Substitutions in a nanobody directed at a DUF1579 domain-containing protein from Bacteroidota

Target sequence: MKKYITIIVLAILSFGLNAQSENLDDKHKEYPIVKALIGDKWTGSGVLMGKEATFTMDWQRVLGNKFLKLEFQNERKSEDDKNIVFNATAFYKIVNDSTVVGNWFDIRGMTFPLKGSLTENELTIFWGNEETEMGKTIYYFSNNNVITVEDFVMNKGEYFKFGSAQYNIKD

Starting nanobody sequence: QVQLQESGGGLVQAGGSLRLSCVASGRSISDDLMVWFRQAPGKERKFVAAILGSLTSYAESVKGRFTISRDNAKNTVHLQMNSLKPEDTAVYYCHSRRLGTKREYWGKGTQVTVSS

Co-folded model of the target and the binder:
């Protein structure tokens, strides 16, 4: 009999609630860039694939504040002057003082493992592996109300920037 | 079928200039990541410069001396190389990649020799 019914797995996972839990909220407060990202929804503009694009990102604490969820969208015009809309959802966990892990899921049906690091003013996320496209994304303060995000792809041993956006809080 | 053809190499004195061209045929390169690499004798290919639309990137060793540009009407990428040094001596290769795909292409290379 195949054991691919996942309902039973979820019941097993709930067994450990009595072992409680680290308080991840204090770690998130210690990292200003993460605190800033979790604010209101963000809207941005910039360049993606060498063309003008618009962006939104919405970061929320979820699952008892143990994870961060990102809802991301960009929109740009194709060579044929058609709108291209891209959507993604990602989940992140801070697993120690400065290490981040997660998973990315997008409208192309792609999944990427996420691994990154934090400093006071910067979040760096490495995405993908040898079996997928690989790259990194860097989130950092440009000022108190503006976050800049830069996207890089790995090509033949070098990172090349293919996206850059400045985000403001959506009004 | 896509072909990349480099030209503009040659022999030049240190401090001189050369302009390399890479002409693509078989498809438009306007949406491709276009890259110049170079390979000195007995060494691995090394990154020199890249362009994607309006975005450019340079190796630290050439920053301020080399300029990459593109002419989409001619389906061509250029590398303007100024203040050449003997260390710039290499075969220069044009490379094309469309991001989000596995499609990539290489030219045959053009020799640049900088005498001291």
């Amino acid at each position: 009999m195949k054991k691919y019914i996942t309902i039973i797995v979820l019941a097993i996972l709930s067994f450990g609630l009595n072992a409680q839990s680290e308080n991840l909220d204090d770690k998130h407060k210690e990292y200003p860039i993460v605190k800033a990202l979790i604010g209101d929804k963000w809207t941005g503009s910039g360049v993606l694939m060498g063309k003008e694009a618009t962006f939104t990102m919405d970061w929320q604490r979820v699952l008892g504040n143990k994870f961060l969820k990102l809802e991301f969208q960009n929109e740009r015009k194709s060579e044929d002057d058609k709108n291209i809309v891209f959507n993604a959802t990602a989940f992140y966990k801070i697993v120690n003082d400065s290490t981040v892990v997660g998973n990315w899921f997008d409208i192309r049906g792609m999944t990427f493992p996420l691994k990154g690091s934090l400093t006071e003013n910067e979040l760096t996320i490495f995405w993908g592996n040898e079996e997928t496209e690989m790259g990194k994304t860097i989130y950092y303060f440009s000022n108190n109300n503006v976050i800049t995000v830069e996207d890089f792809v790995m090509n033949k041993g070098e990172y090349f920037k293919f996206g850059s956006a400045q985000y403001n809080i959506k009004d | 079928q896509v072909q990349l053809q480099e030209s503009g190499g040659g022999l030049v004195q240190a401090g001189g200039s050369l302009r390399l061209s890479c002409v693509a045929s078989g498809r438009s390169i306007s949406d491709d990541l276009m890259v110049w690499f170079r390979q000195a004798p007995g060494k691995e290919r090394k990154f020199v410069a890249a362009i994607l639309g309006s975005l450019t990137s340079y190796a630290e060793s050439v920053k301020g001396r080399f300029t990459i540009s593109r002419d989409n009407a001619k389906n061509t990428v250029h590398l303007q190389m100024n203040s050449l040094k003997p260390e710039d001596t290499a075969v220069y290769y044009c490379h094309s990649r469309r991001l989000g795909t596995k499609r990539e292409y290489w030219g045959k290379g053009t020799q640049v020799t900088v005498s001291s």

The site centred on the target strand bearing E158, F160 and F162, flanked by loops carrying M49, E133 and K156. The binder's CDR2 lay against F160 and F162, its CDR3 reached M49, V153, E133 and K156, and its CDR1 approached K51 and E79. Residues are numbered sequentially along each chain, not by an antibody convention.

All structures and effects on binding here are computed estimates, not measurements. Each candidate was built from and compared with the reference, the best design up to that point.

1. Variant S54R/L55H/S57A was predicted to be affinity-lowering. In CDR2, R54 gained a hydrogen bond to the backbone of target G50, and A57 still touched target F160. H55 kept target F162 but exchanged V47 and G50 for K161. Binder R97 also lost its salt bridge to target E133. That loss and the reduced nonpolar contact may have outweighed the new bond, and the starting design remained the reference.

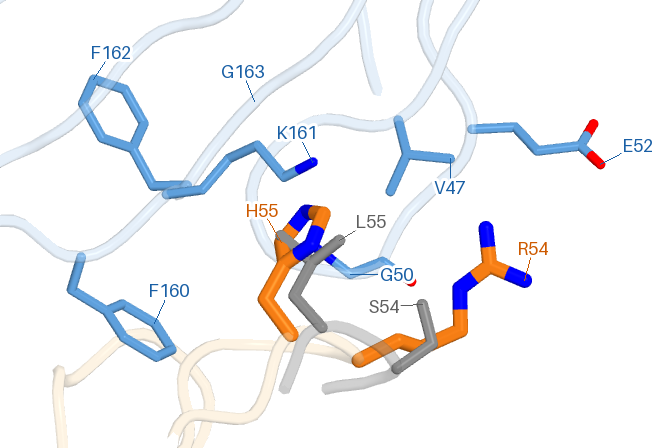
L55H and S54R near target V47, G50 and F162, with old side chains gray, new ones orange and target residues blue. The close-ups each come from a single predicted structure, whose polar contacts are dashed; the discussion ignores those that don't recur across predictions.

2. Following L55F/R97K/L99I, the modelled complex was more stable. F55 spread across target V47 and the strand from K161 to S164. In CDR3, K97 kept the salt bridge to target E133 without arginine's hydrogen bonds, and I99 kept leucine's contacts with target M49, V153 and F162. Broader coverage by the ring was a plausible cause, though not an isolated one. This candidate became the reference.

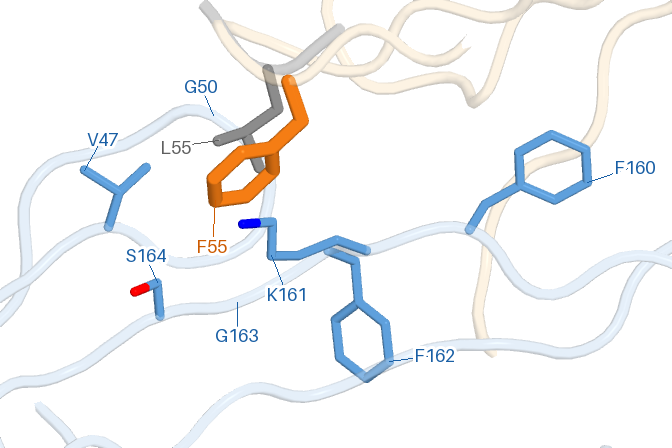
L55F beside target V47 and K161 to S164.

3. For G53R/I99S, predicted binding was far lower. No reliable pose emerged. Serine removed the hydrocarbon that had rested on target M49, V153 and F162, while arginine added bulk where a CDR2 glycine had skirted target G50. Either could have been responsible, and neither was kept.

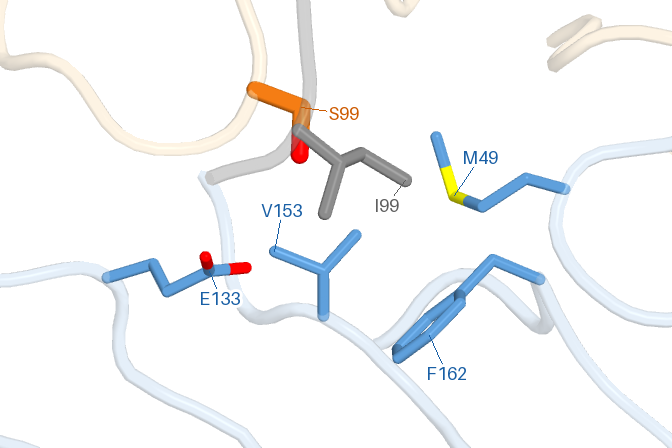
I99S with target M49, V153 and F162.

4. Variant L33F/S54G/E104D was predicted to be strongly affinity-lowering. The complex could not be modelled with confidence. In the reference, L33 of CDR1 lay against target N155 and F160, S54 grazed target V47, and E104 of CDR3 paired with target K156. A ring at position 33 may have crowded the interface, but the causes could not be separated. The reference stood.

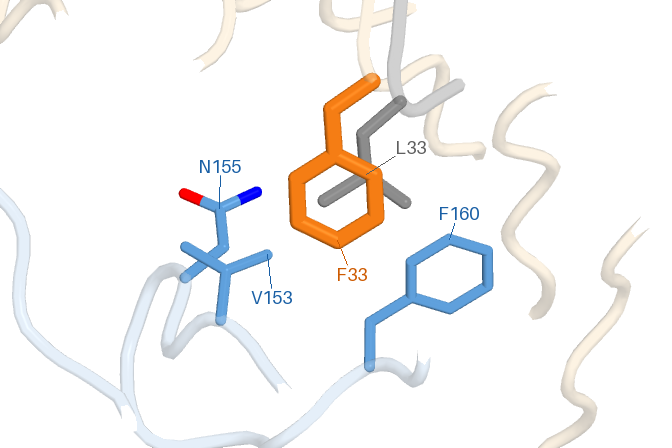
L33F with target V153, N155 and F160.

5. Following I29T/L52N, the complex was predicted to be more stable. Position 29 in CDR1 had no persistent target contact before or after, and N52 lay against target F162 as leucine had. The visible gain was in CDR3, where K102 now touched target T132 and hydrogen-bonded to the backbone of E131. The local contacts did not explain this apparently indirect effect. Both substitutions were carried forward.

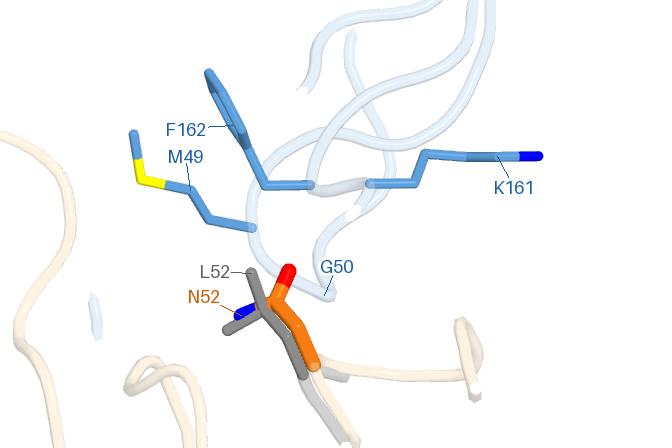
L52N near target M49, K161 and F162.

6. For K97Y/G100D, predicted binding was lower. Y97 still touched target N155 but could not form lysine's salt bridge to E133, and D100 lost the backbone hydrogen bond that glycine had made to the same glutamate. Binder K102 shifted its hydrogen bond from target E131 to T132. Releasing E133, and bringing an acid near this acidic loop, probably accounted for the decline. The reference was retained.

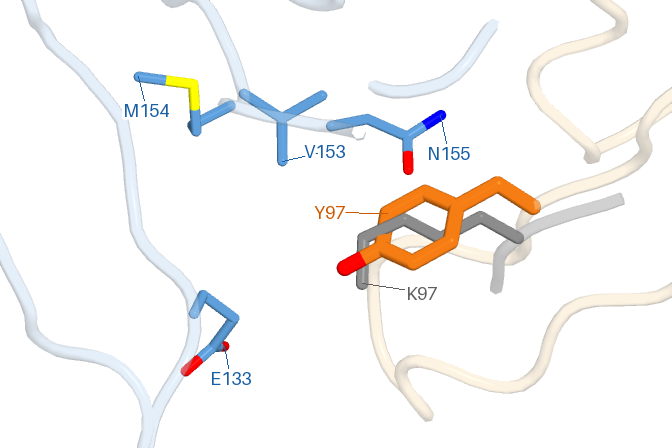
K97Y with target E133, M154 and N155.

7. Variant D31E/F55Y/S57K was predicted to be affinity-enhancing. D31 had sat close to the like charge of target E79, whereas the longer E31 bonded to that residue's backbone and formed a salt bridge with target R76. S57 had only brushed target F160; K57 lay along it, paired with E158 and hydrogen-bonded to the backbone of Y159. Y55 kept target K161 to G163 but left V47 and S164. Binder G100 also gained a backbone bond to target R108, while W106 left K156. Better charge pairing was the likely benefit, and this candidate became the reference.

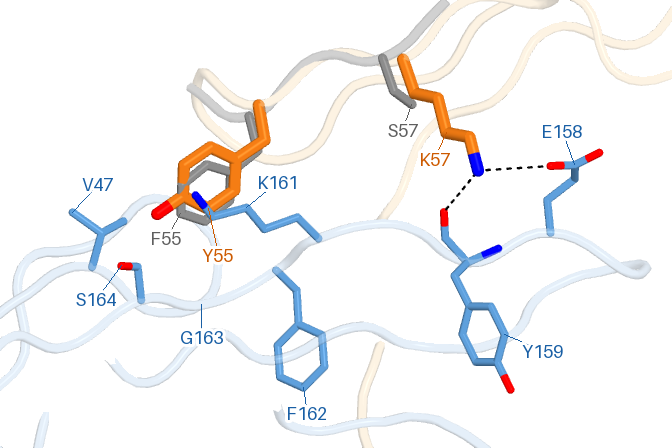
F55Y and S57K along the target strand from E158 to S164.

8. Following E31W/V35S/N52W, the modelled complex was far less stable. No dependable pose was found. Tryptophan at position 31 could not pair with target R76, and at position 52 it may have been too large for the space beside target F162. V35 had made only a glancing contact with target N155. None of the substitutions was adopted.

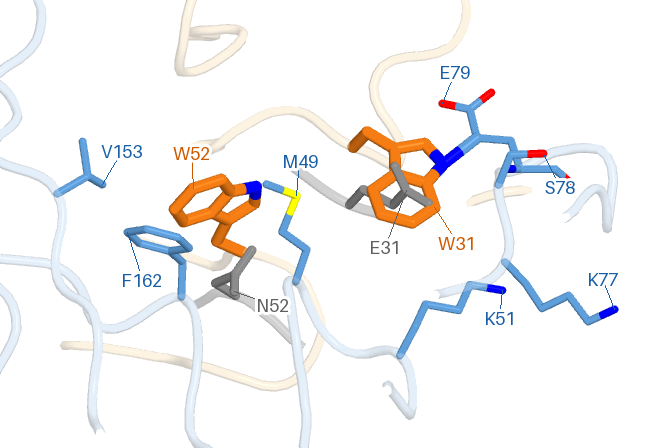
E31W and N52W with target M49, K51, E79 and F162.

9. For E31I/N52I/T101R, predicted binding was far lower. I31 lost the bonds to target R76 and E79. I52 still met target F162, and R101, like threonine, only grazed target E133. Binder D32 gained contact with target M49, but K97 left N155 and G100 lost its bond to R108. Weakened polar anchoring of both CDR1 and CDR3 was a reasonable explanation. The reference was unchanged.

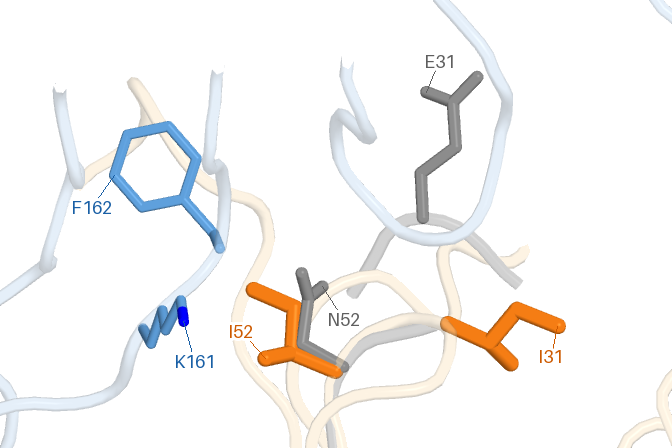
E31I and N52I with target K161 and F162, the old binder superimposed on the new pose.

10. Variant S30Y/Y55R was predicted to be affinity-lowering. Y30 traded serine's hydrogen bond to target E79 for one to the backbone of G50, and lay against G50 and K51. R55 bonded to target S164 but left F162 and placed a positive charge beside K161. Repulsion and lost ring contact may have outweighed the gains, and the candidate was dropped.

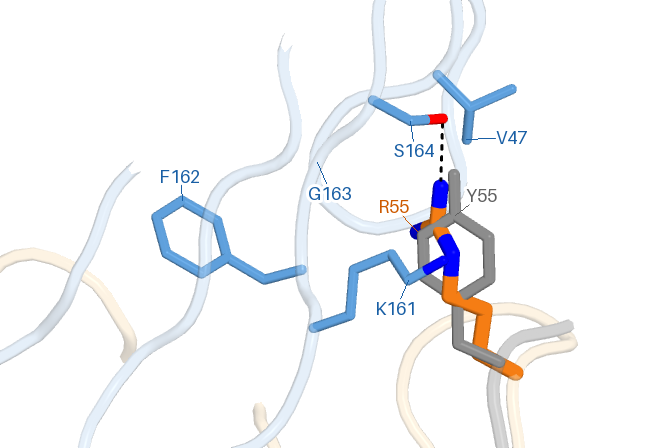
Y55R with target K161, F162 and S164.

11. Following N52F/E104Y, the complex was predicted to be less stable. F52 added target M49 to its contact with F162, while Y104 rested on target K156 without the former salt bridge. Binder V35, H95 and W106 gained packing, but E31 lost its bonds to target R76 and E79. The extra packing apparently did not compensate for the lost charge pairs, so the reference stayed.

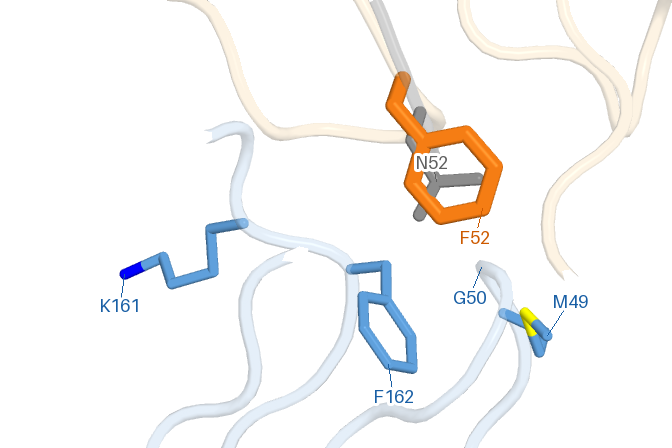
N52F between target M49 and F162.

12. For S28E/L33V/A50G, predicted binding was roughly steady. E28 touched target E79 despite their like charges. V33 kept target F160 but not N155, and binder G50 nearly lost alanine's contact with F160. Binder V35 gained contact with that ring, perhaps offsetting the trimming, although I99 left target V153. With no clear advantage, the candidate was not carried forward.

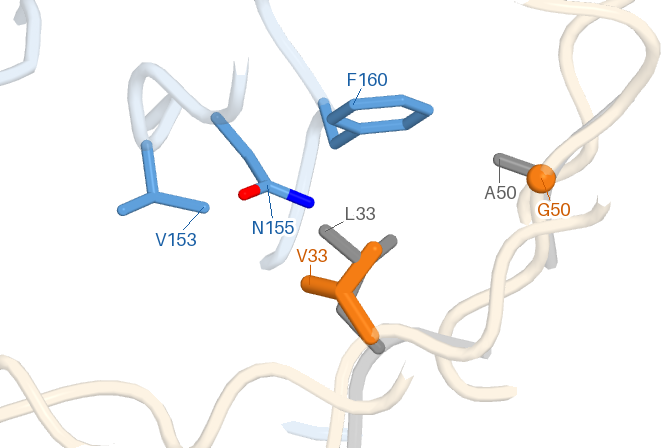
L33V and A50G with target N155 and F160.

13. Variant T101H/E104D was predicted to be affinity-lowering. D104 preserved the salt bridge to target K156, and H101 lost threonine's slight contact with target E133. Nearby, binder G100 lost its bond to target R108, K102 its packing on T132, and K97 its packing on E133. This suggested a disturbed CDR3 loop, despite small gains in the other loops. The reference was kept.

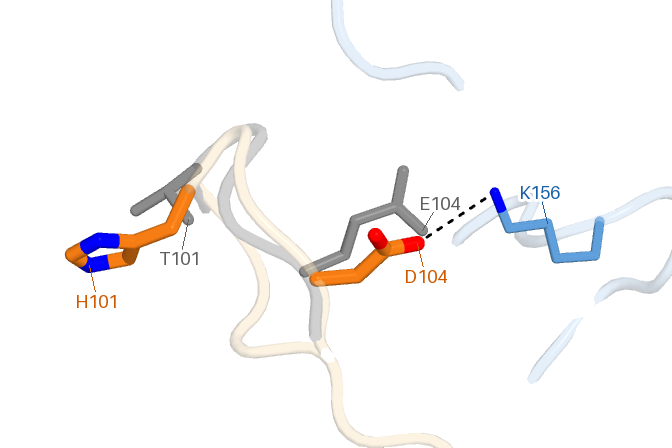
T101H and E104D, with target K156.

14. Following N52G/G100Y/T101S, the modelled complex was far less stable. G52 gave up target F162, and S101 only skimmed target R108 and E133. Y100 reached target F86 and R108 but lost glycine's backbone bonds to R108 and E133, and binder K97 lost its salt bridge to E133. Position 100 may need glycine's small size or flexibility to approach this loop. The candidate was set aside.

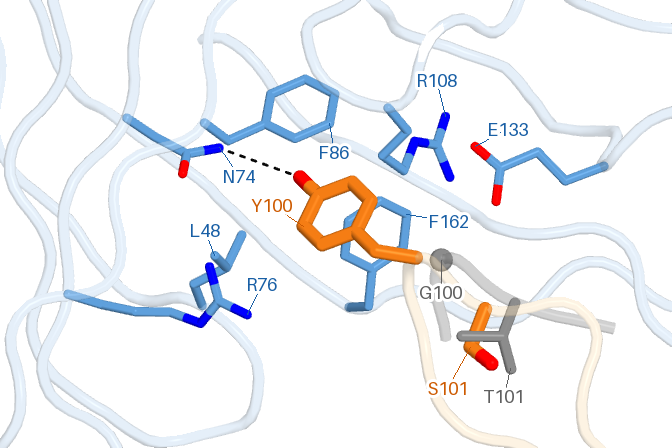
G100Y and T101S with target F86, R108 and E133.

15. For G53T/Y55W/K102N, predicted binding was lower. T53 settled against target G50, and W55 extended the ring's coverage to target V47 and S164. However, N102 lost lysine's contacts with target E131 and T132, and binder E31 lost its bonds to target R76 and E79. More CDR2 packing seemingly could not replace these polar links, and the reference held.

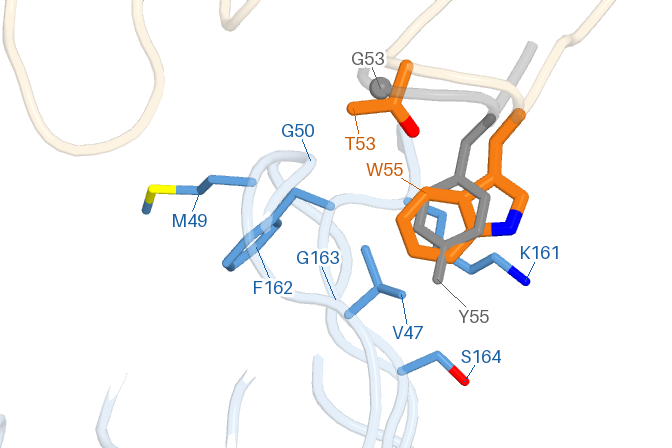
Y55W and G53T with target V47, G50 and K161 to S164.

16. Variant S30G/E104D was predicted to be approximately affinity-preserving. G30 gave up the hydrogen bond to target E79, D104 kept the salt bridge to target K156, and binder K102 gained a bond to the backbone of target E130. The serine thus appeared dispensable and either acid adequate, which pointed toward the accompanying substitutions in candidates 4 and 13. The reference was not replaced.

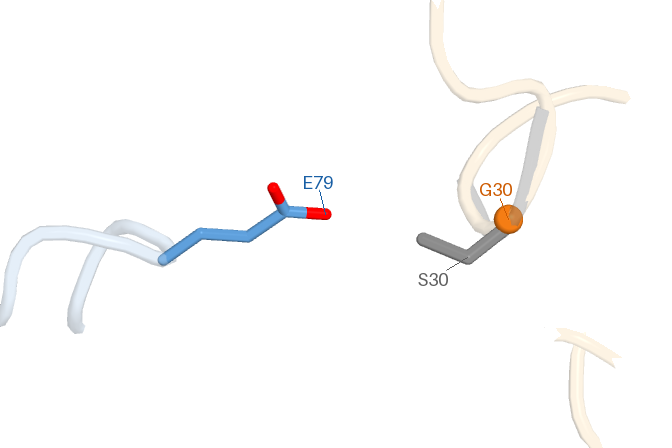
S30G beside target E79.

17. Following V35T/N52D/T101R, the complex was predicted to be far less stable. T35 still grazed target N155, D52 still met F162, and R101 remained marginal at E133. Binder E31 gained contact with target K51 but lost its bond to E79, H95 lost its bond to target N155, and K97 packed less against E133. These changes hardly explained so large a fall, although burying a charge against F162 may have contributed. The reference stood.

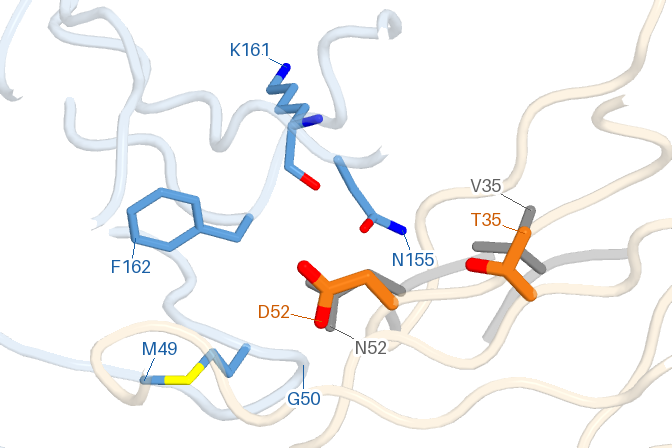
N52D and V35T with target M49, N155 and F162.

The best design overall was candidate 7, which differed from the start by I29T/D31E/L52N/L55Y/S57K/R97K/L99I. It had a confidently modelled interface and was predicted to bind far better than the starting nanobody.

Final nanobody sequence: QVQLQESGGGLVQAGGSLRLSCVASGRSTSEDLMVWFRQAPGKERKFVAAINGSYTKYAESVKGRFTISRDNAKNTVHLQMNSLKPEDTAVYYCHSKRIGTKREYWGKGTQVTVSS

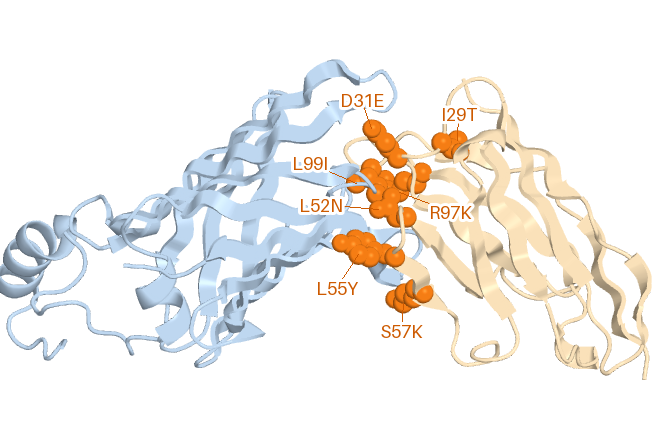
The final complex, with the target pale blue, the binder pale orange and side chains that differ from the start as orange spheres.

For this target, the predictions favored a nonpolar centre ringed by complementary charges, although no substitution was tested alone. At the centre, they favored leucine or isoleucine at binder position 99 against target M49, V153 and F162, phenylalanine or tyrosine at 55 over K161 to G163, and modest aliphatic side chains at 33 and 50 beside F160. At binder position 52 they favored asparagine, for reasons the contacts left unclear.

Around the rim, they favored binder E31 opposite target R76, K57 opposite E158, K97 opposite E133, and either acid at 104 opposite K156. Glycine at 100 and lysine at 102 supplied further links to the target's acidic E131 to E133 loop and, for the glycine, to R108.

The predictions disfavored candidates that removed these charge pairs, put a positive charge at 55 beside target K161, made 99 small and polar, or replaced binder N52, G53, G100 or T101. Added bulk that widened contact was repeatedly accompanied by lower predicted binding when the polar anchors were lost.